User: A lysine stands out on one helix of my target, a putative quinol monooxygenase from Alphaproteobacteria: a nanobody binder hydrogen-bonds to both its side chain and its backbone.

Target: MFAVTVTFQVDPSQITPFKAAMRINAQSTLTQEEGCRQFDVCTTPERPSEVFLYEIYDNEAAFKSHMTTSHFEAFGQATKGMVISKDVKLFSEVQR

Starting nanobody: EVQLVESGGGLVQAGGSLRLSCVASGIIRENDLLAWYRQPPGNERDWVATIQGDSISYADSVKGRFTVSRDNAKNTLYLQMNSLEPEDTATYYCWDYQRFIWGQGTLVTVSS

Predicted complex (target, then binder):
């Protein structure tokens, strides 16, 4: 298994459309990518413009293929200019 | 707006070497997730290599032959390709995951 964490800091004026676009991306990833096992979109009221992703893939190659999907490209286009910062961490070992 | 421009592609014989460059118009930071992908003629875009800080990974098909590196002072990502095979023929793309930007690509043709 291969885990990916992403923390977005989103323009506060654009958080609502960002979350809508992310919901579509998460649903498309889970339904269209056989190599995606889990895709959680996490938020908290205390940090309303922060969005955290927890993603689990079969392996590293499955995550790298995710970046070439049409739904990921659509997400990128829909959210252009909305993101203040994006922090990505990759984990090659996942123990449950 | 940051843009990525690849260069260094061309025609090379099997067994040869090429070095690709990808120049960003903006600042590349140490922990930015940057990658090379390639698209063989008539096929989908495939992952080649990724670099983030000190972490480097390669697709199995290129391990030991390709080396990714970067020069943050020049905002440039490199791909050194050695022992090229006809199967390496593709358009090579630079990818910036942080900014969701693809380059325009550079064509590499490996003749037998």
């Amino acid at each position: 298994m291969f885990a990916v964490t992403v923390t977005f800091q989103v323009d506060p004026s654009q958080i609502t459309p960002f979350k809508a676009a992310m919901r579509i991306n998460a649903q498309s990833t889970l339904t269209q990518e056989e190599g995606c096992r889990q895709f959680d979109v996490c938020t908290t009221p205390e940090r309303p413009s922060e969005v955290f992703l927890y993603e689990i893939y079969d392996n590293e190659a499955a995550f790298k293929s995710h970046m070439t999907t049409s739904h990921f490209e659509a997400f990128g286009q829909a959210t252009k200019g909305m993101v203040i910062s994006k922090d990505v961490k990759l984990f090659s070992e996942v123990q449950r | 707006e940051v843009q990525l421009v690849e260069s260094g592609g061309g025609l090379v014989q099997a067994g040869g070497s090429l070095r690709l460059s990808c120049v960003a118009s903006g600042i590349i930071r140490e922990n930015d997730l940057l990658a090379w992908y390639r698209q063989p003629p008539g096929n989908e875009r495939d992952w080649v290599a990724t670099i983030q800080g000190d972490s480097i990974s390669y697709a199995d098909s290129v391990k030991g032959r390709f080396t990714v590196s970067r020069d943050n002072a020049k905002n440039t990502l490199y791909l050194q390709m050695n022992s090229l095979e006809p199967e390496d023929t593709a358009t090579y793309y630079c990818w910036d995951y942080q900014r969701f930007i693809w380059g325009q690509g550079t064509l590499v043709t490996v003749s037998s």

How do they meet?

Reply: Structures and outcomes here all come from computation rather than measurement. Numbering runs sequentially along each chain, with no antibody scheme. That lysine is target K64, met by binder Y37, W47 and T50. The binder's CDR3 loop covers target M67 and F72 and reaches a strand at K86. Each step edits the baseline, the best design so far.

User: How would you describe the impact of L33V, Q52G and S57A together?

Reply: Strongly negative, the predictions say. Binder L33 lay against target V88, Q52 hydrogen-bonded to that residue's backbone, and S57 to target E60. With all three shortened, no reliable binding arrangement emerges, and no single edit can be blamed.

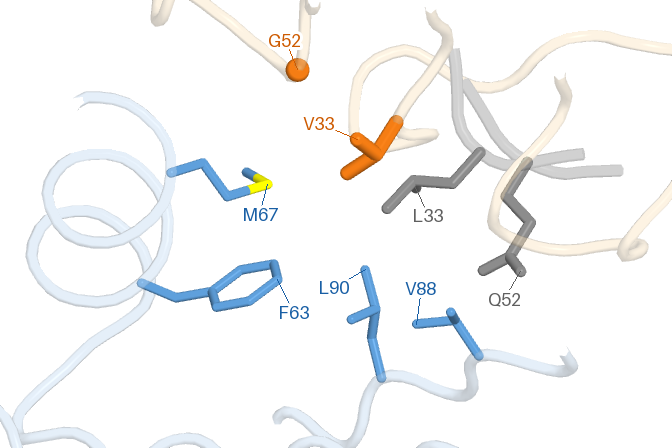
L33V and Q52G, old side chains gray and new ones orange, with target F63, M67, V88 and L90 in blue. In every panel, a dashed line is a polar contact in that particular model; the description keeps to bonds found in a majority of the models.

User: If you tried S57G, what would you anticipate?

Reply: A decline in predicted binding. This CDR2 serine hydrogen-bonds to target E60, whereas glycine only grazes it. Losing a hydroxyl that suits the carboxylate is the likely cost.

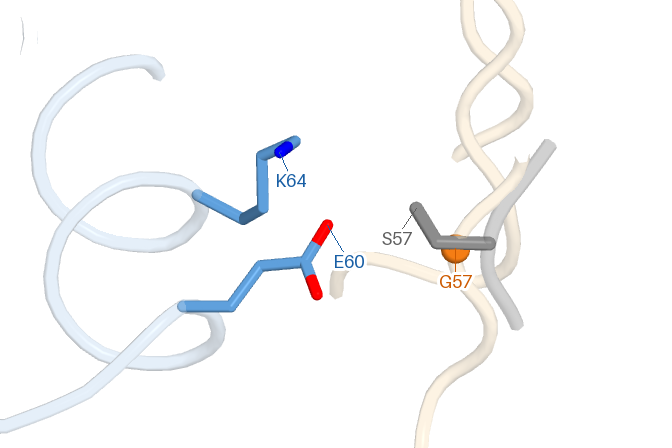
S57G beside target E60 and K64.

User: Evaluate the effect of Q52T on affinity.

Reply: Computed affinity decreases sharply. Binder Q52, in CDR2, bonds to the backbone of target V88, and the threonine variant cannot be placed with confidence. Threonine may be too short to reach that strand.

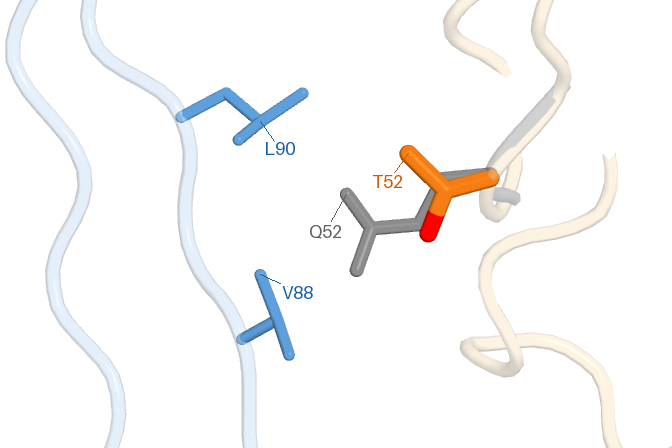
Q52T laid onto the earlier design's pose, near target V88 and L90.

User: Is the interaction likely to be reinforced by Q98N?

Reply: Yes, it is predicted to be, and this becomes the baseline. The shorter amide keeps CDR3's hydrogen bond to the backbone of target K86, while binder framework residue R45 gains contact with target T68. The nanobody may sit a little differently as a result.

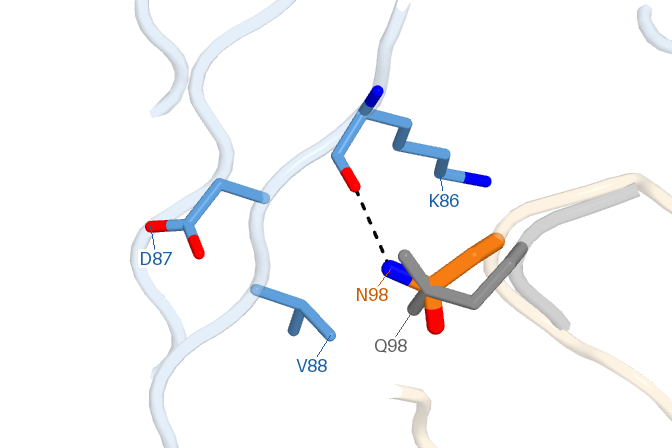
Q98N with target K86, D87 and V88.

User: What impact does L33F have on binding?

Reply: A very negative one is expected. In the baseline, L33 of CDR1 rests against target V88 and L90. Phenylalanine leaves no convincing complex, perhaps because its rigid ring, though hydrophobic, is too bulky there.

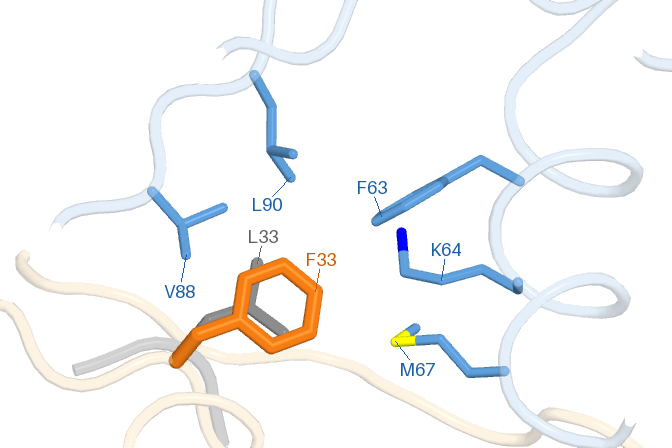
L33F among target F63, M67, V88 and L90.

User: What outcome would you anticipate from F100A?

Reply: A steep decline in modelled binding. Binder F100, in CDR3, lies across target F72, E73 and G76. Alanine probably leaves that helical surface uncovered, and the nanobody has no dependable placement.

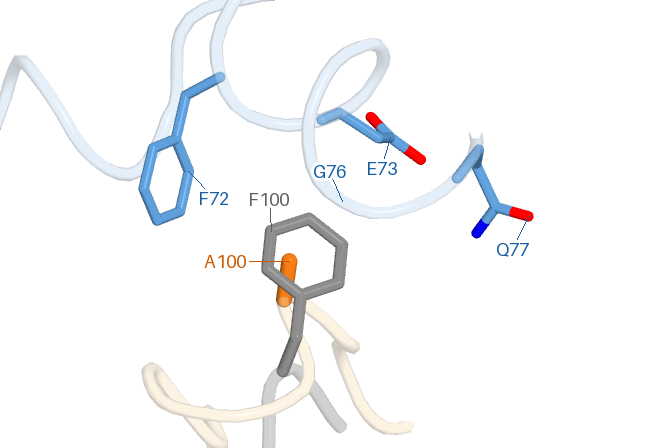
F100A facing target F72, E73 and G76.

User: Evaluate F100Y for affinity.

Reply: Predicted affinity decreases greatly. Tyrosine retains the ring that meets target F72, E73 and G76, yet the binding mode becomes uncertain. Its added hydroxyl may lack room or a hydrogen-bond partner.

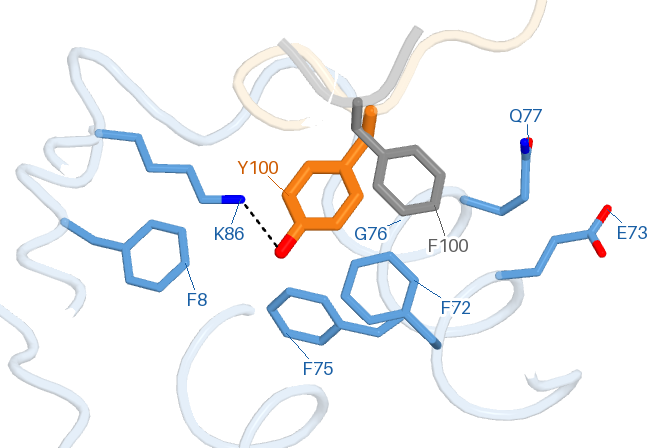
F100Y with target F72, E73, F75 and G76.

User: Is T50S likely to reinforce the interaction?

Reply: Yes, by a large predicted margin, so it joins Q98N in the baseline. Binder T50, in CDR2, both hydrogen-bonded to target K64 and pressed against it, while serine keeps only the bond. Dropping the methyl group may ease crowding around the lysine.

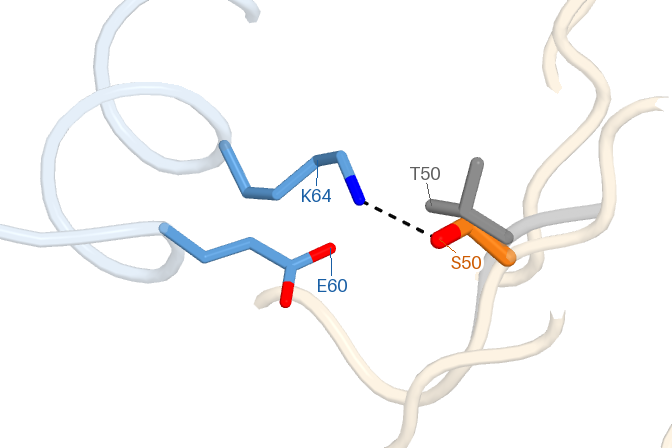
T50S next to target E60 and K64.

User: How would you describe the combined impact of S50D, Y97F and N98R?

Reply: Severely negative, as modelled, with no trustworthy complex. Binder S50 bonded to target K64, and binder N98 to the backbone of target K86. Y97, in CDR3, nestled among target F63, M67, F72, K86 and V88. New charges and the loss of tyrosine's hydroxyl arrive together, so their effects cannot be separated.

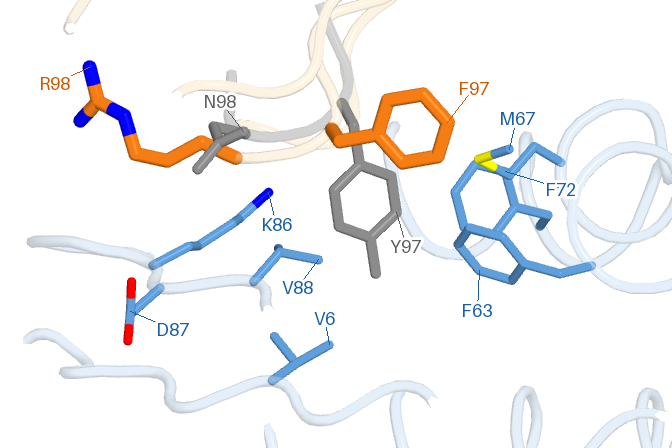
Y97F and N98R with target F63, M67, F72, K86 and V88.

User: If you tried L33I, Y97R and N98L, what would you expect?

Reply: A large decline in computed binding. Binder L33 touched target F63, V88 and L90, Y97 occupied the adjoining hydrophobic patch, and N98 bonded to the target strand. The variant has no clear fit. Altered branching, a new charge or the missing amide could each contribute.

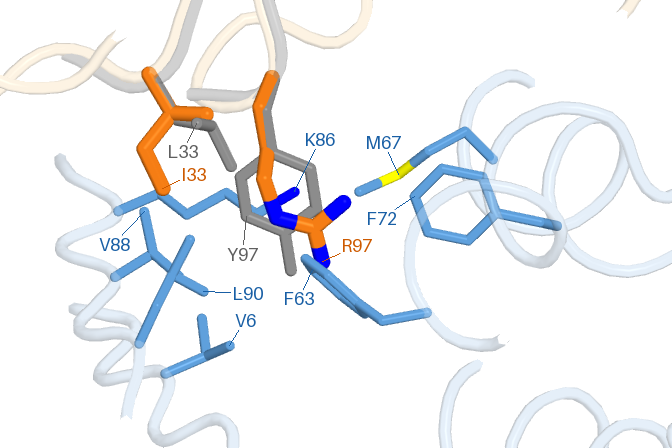
Y97R and L33I laid onto the earlier design's pose, with target F63, M67, F72, V88 and L90.

User: Evaluate the effect of Y97R alone.

Reply: Expected affinity falls steeply, so this edit suffices to unsettle the modelled complex. Arginine puts a positive charge where tyrosine met target F63, M67, F72 and V88. That is probably unwelcome among nonpolar side chains and beside target K86.

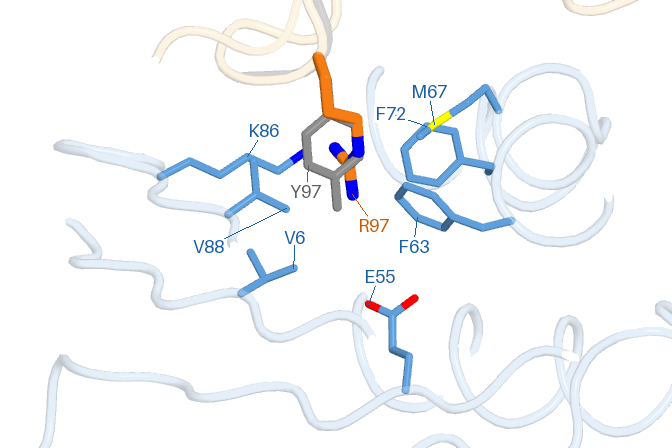
Y97R overlaid on the earlier design's pose, amid target F63, M67, F72, K86 and V88.

User: Would S57D reinforce the interaction?

Reply: No, it is predicted to undermine it badly, leaving no credible docking. Aspartate replaces the hydroxyl that bonded to target E60 with a carboxylate, and the like charges presumably repel. That would explain why it fares worse than glycine.

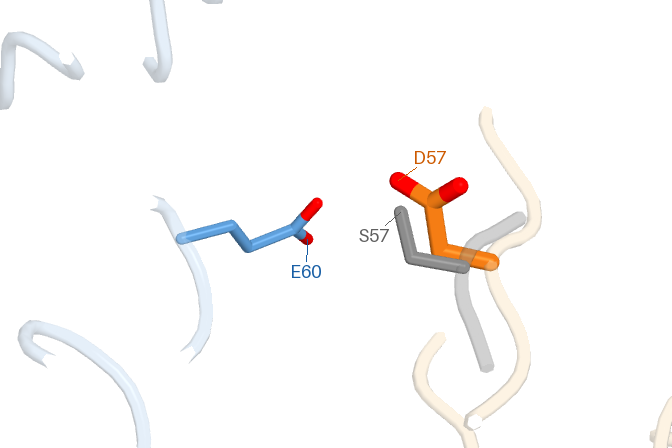
S57D opposite target E60.

User: What is the impact of Y97I?

Reply: Negative, according to the predictions. Isoleucine keeps the backbone hydrogen bond to target K86, but of tyrosine's broad packing only that on target M67 remains. Binder Y37 also loses touch with that methionine. Hydrophobicity seems insufficient without the ring's reach.

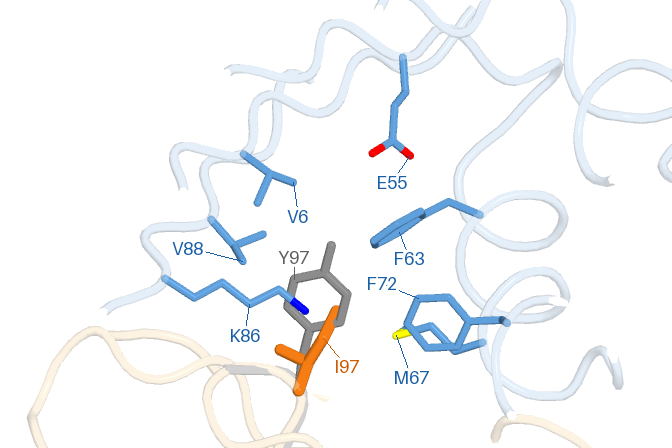
Y97I among target F63, M67, F72, K86 and V88.

User: What would you anticipate with N98F?

Reply: A major decline in predicted binding. Phenylalanine leans against target K86, but its side chain cannot make asparagine's hydrogen bond to the backbone there. Packing appears a poor substitute for a polar partner along this strand.

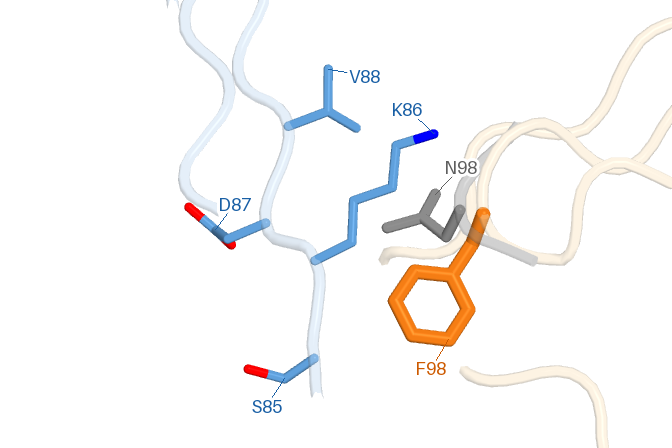
N98F alongside target S85, K86, D87 and V88.

User: Evaluate how F100N affects affinity.

Reply: Modelled affinity decreases. Asparagine only brushes target F72 and G76, which phenylalanine covered. Binder Y97 also loses target F72, and binder W102 loses target T68, suggesting that a small polar residue here loosens its neighbours. The contacts do not explain why it does less harm than alanine or tyrosine.

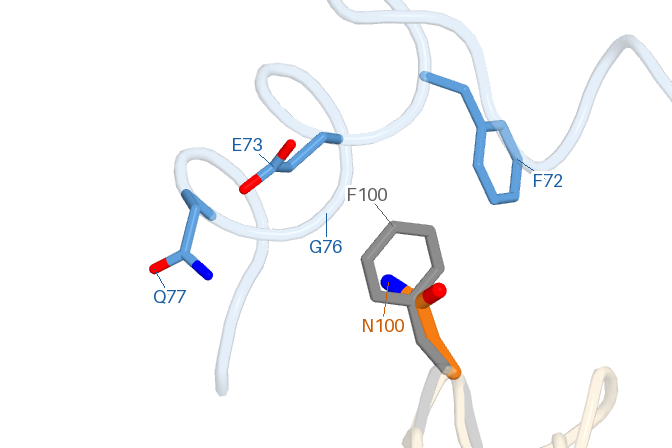
F100N near target F72, E73 and G76.

User: Are I56T, R99N and F100M together likely to reinforce the interaction?

Reply: Yes, reinforcement is predicted, and all three enter the baseline. Binder M100 keeps target F72 and G76 and trades E73 for F75, plausibly a good match for a flexible nonpolar chain. Binder positions 56 and 99 make no consistent target contact before or after, but could act indirectly, so methionine cannot take sole credit.

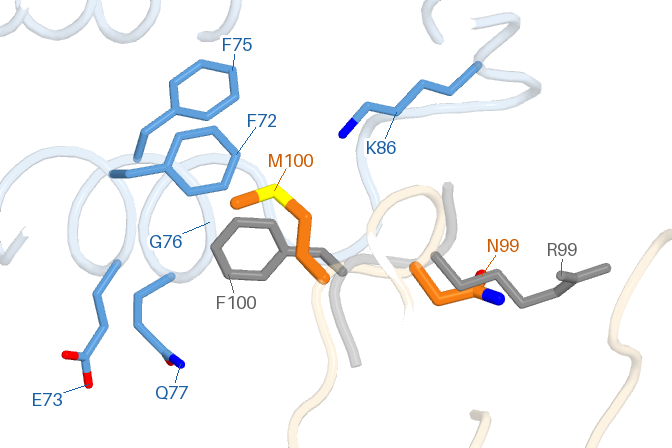
F100M and R99N with target F72, E73, F75 and G76.

User: How would you describe the impact of L33E, S50E and M100L?

Reply: Heavily negative in the predictions, with no settled complex. Binder L33 met target F63 and L90, S50 bonded to target K64, and M100 covered target F72, F75 and G76. Glutamate may be too polar at 33 or too long at 50, and branched leucine may fit poorly, but this step cannot distinguish these.

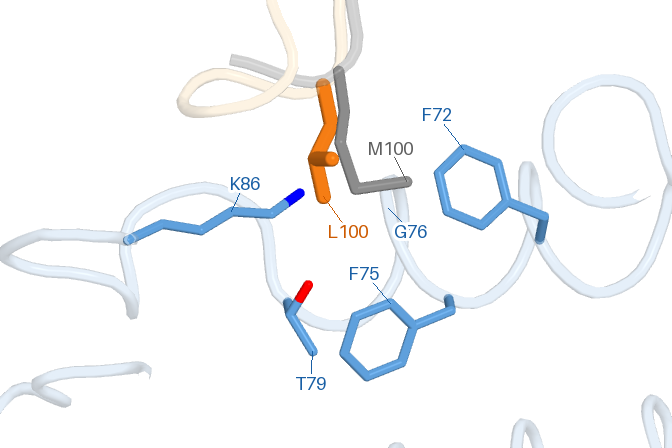
M100L beside target F72, F75 and G76.

User: If you tried S50G, what would you anticipate?

Reply: A decline in expected binding. Glycine gives up the hydrogen bond to target K64 and makes no lasting contact, while binder W47 loses target A61. Serine's advantage therefore seems to combine small size with a hydroxyl.

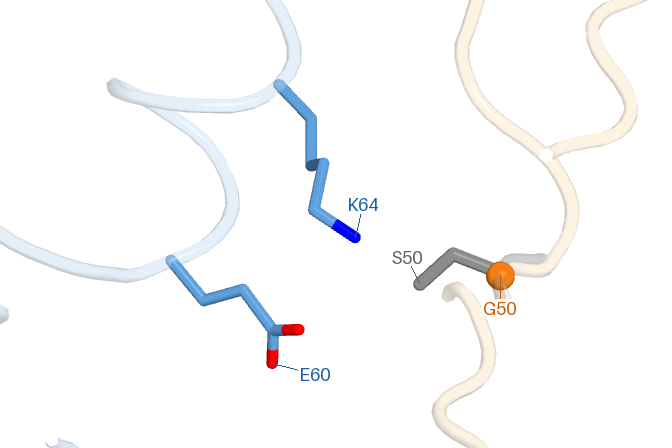
S50G with target E60 and K64.

User: Which design is best overall?

Reply: The one carrying T50S, I56T, Q98N, R99N and F100M. It is predicted to bind far better than the start, with a confidently modelled interface.

Its sequence: EVQLVESGGGLVQAGGSLRLSCVASGIIRENDLLAWYRQPPGNERDWVASIQGDSTSYADSVKGRFTVSRDNAKNTLYLQMNSLEPEDTATYYCWDYNNMIWGQGTLVTVSS

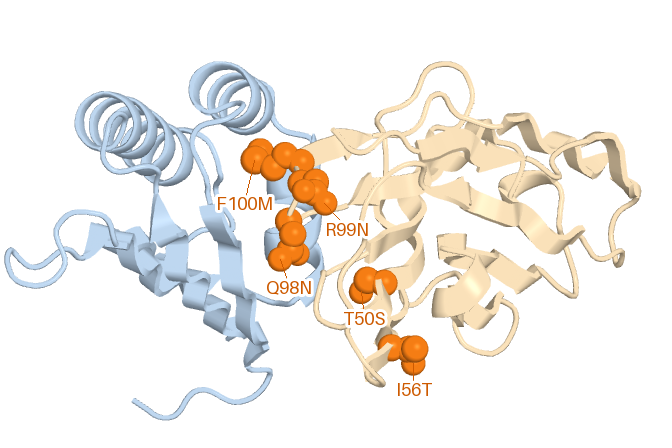
The whole final complex, target pale blue and binder pale orange, with side chains that differ from the start as orange spheres.

User: What does this target want from a binder?

Reply: The predictions favor a hydrophobic centre bordered by well-fitted, neutral hydrogen bonders. Binder W95 and Y97 lay aromatic rings on target M67 and F72, leucine fits at binder 33, and binder 100 suits methionine or phenylalanine. Framework Y37, R45, W47 and W102 line the target's helical stretch from E60 to T68.

Around that centre, they favor serines at binder 50 and 57 for target K64 and E60. The target strand's backbone takes amides: glutamine at binder 52 for target V88, and asparagine at binder 98 for target K86.

They disfavor removing those hydrogen-bonding groups, placing an acid opposite target E60, or putting phenylalanine at binder 33. Arginine or isoleucine at binder 97, and alanine, asparagine or tyrosine at binder 100, are also predicted to weaken binding.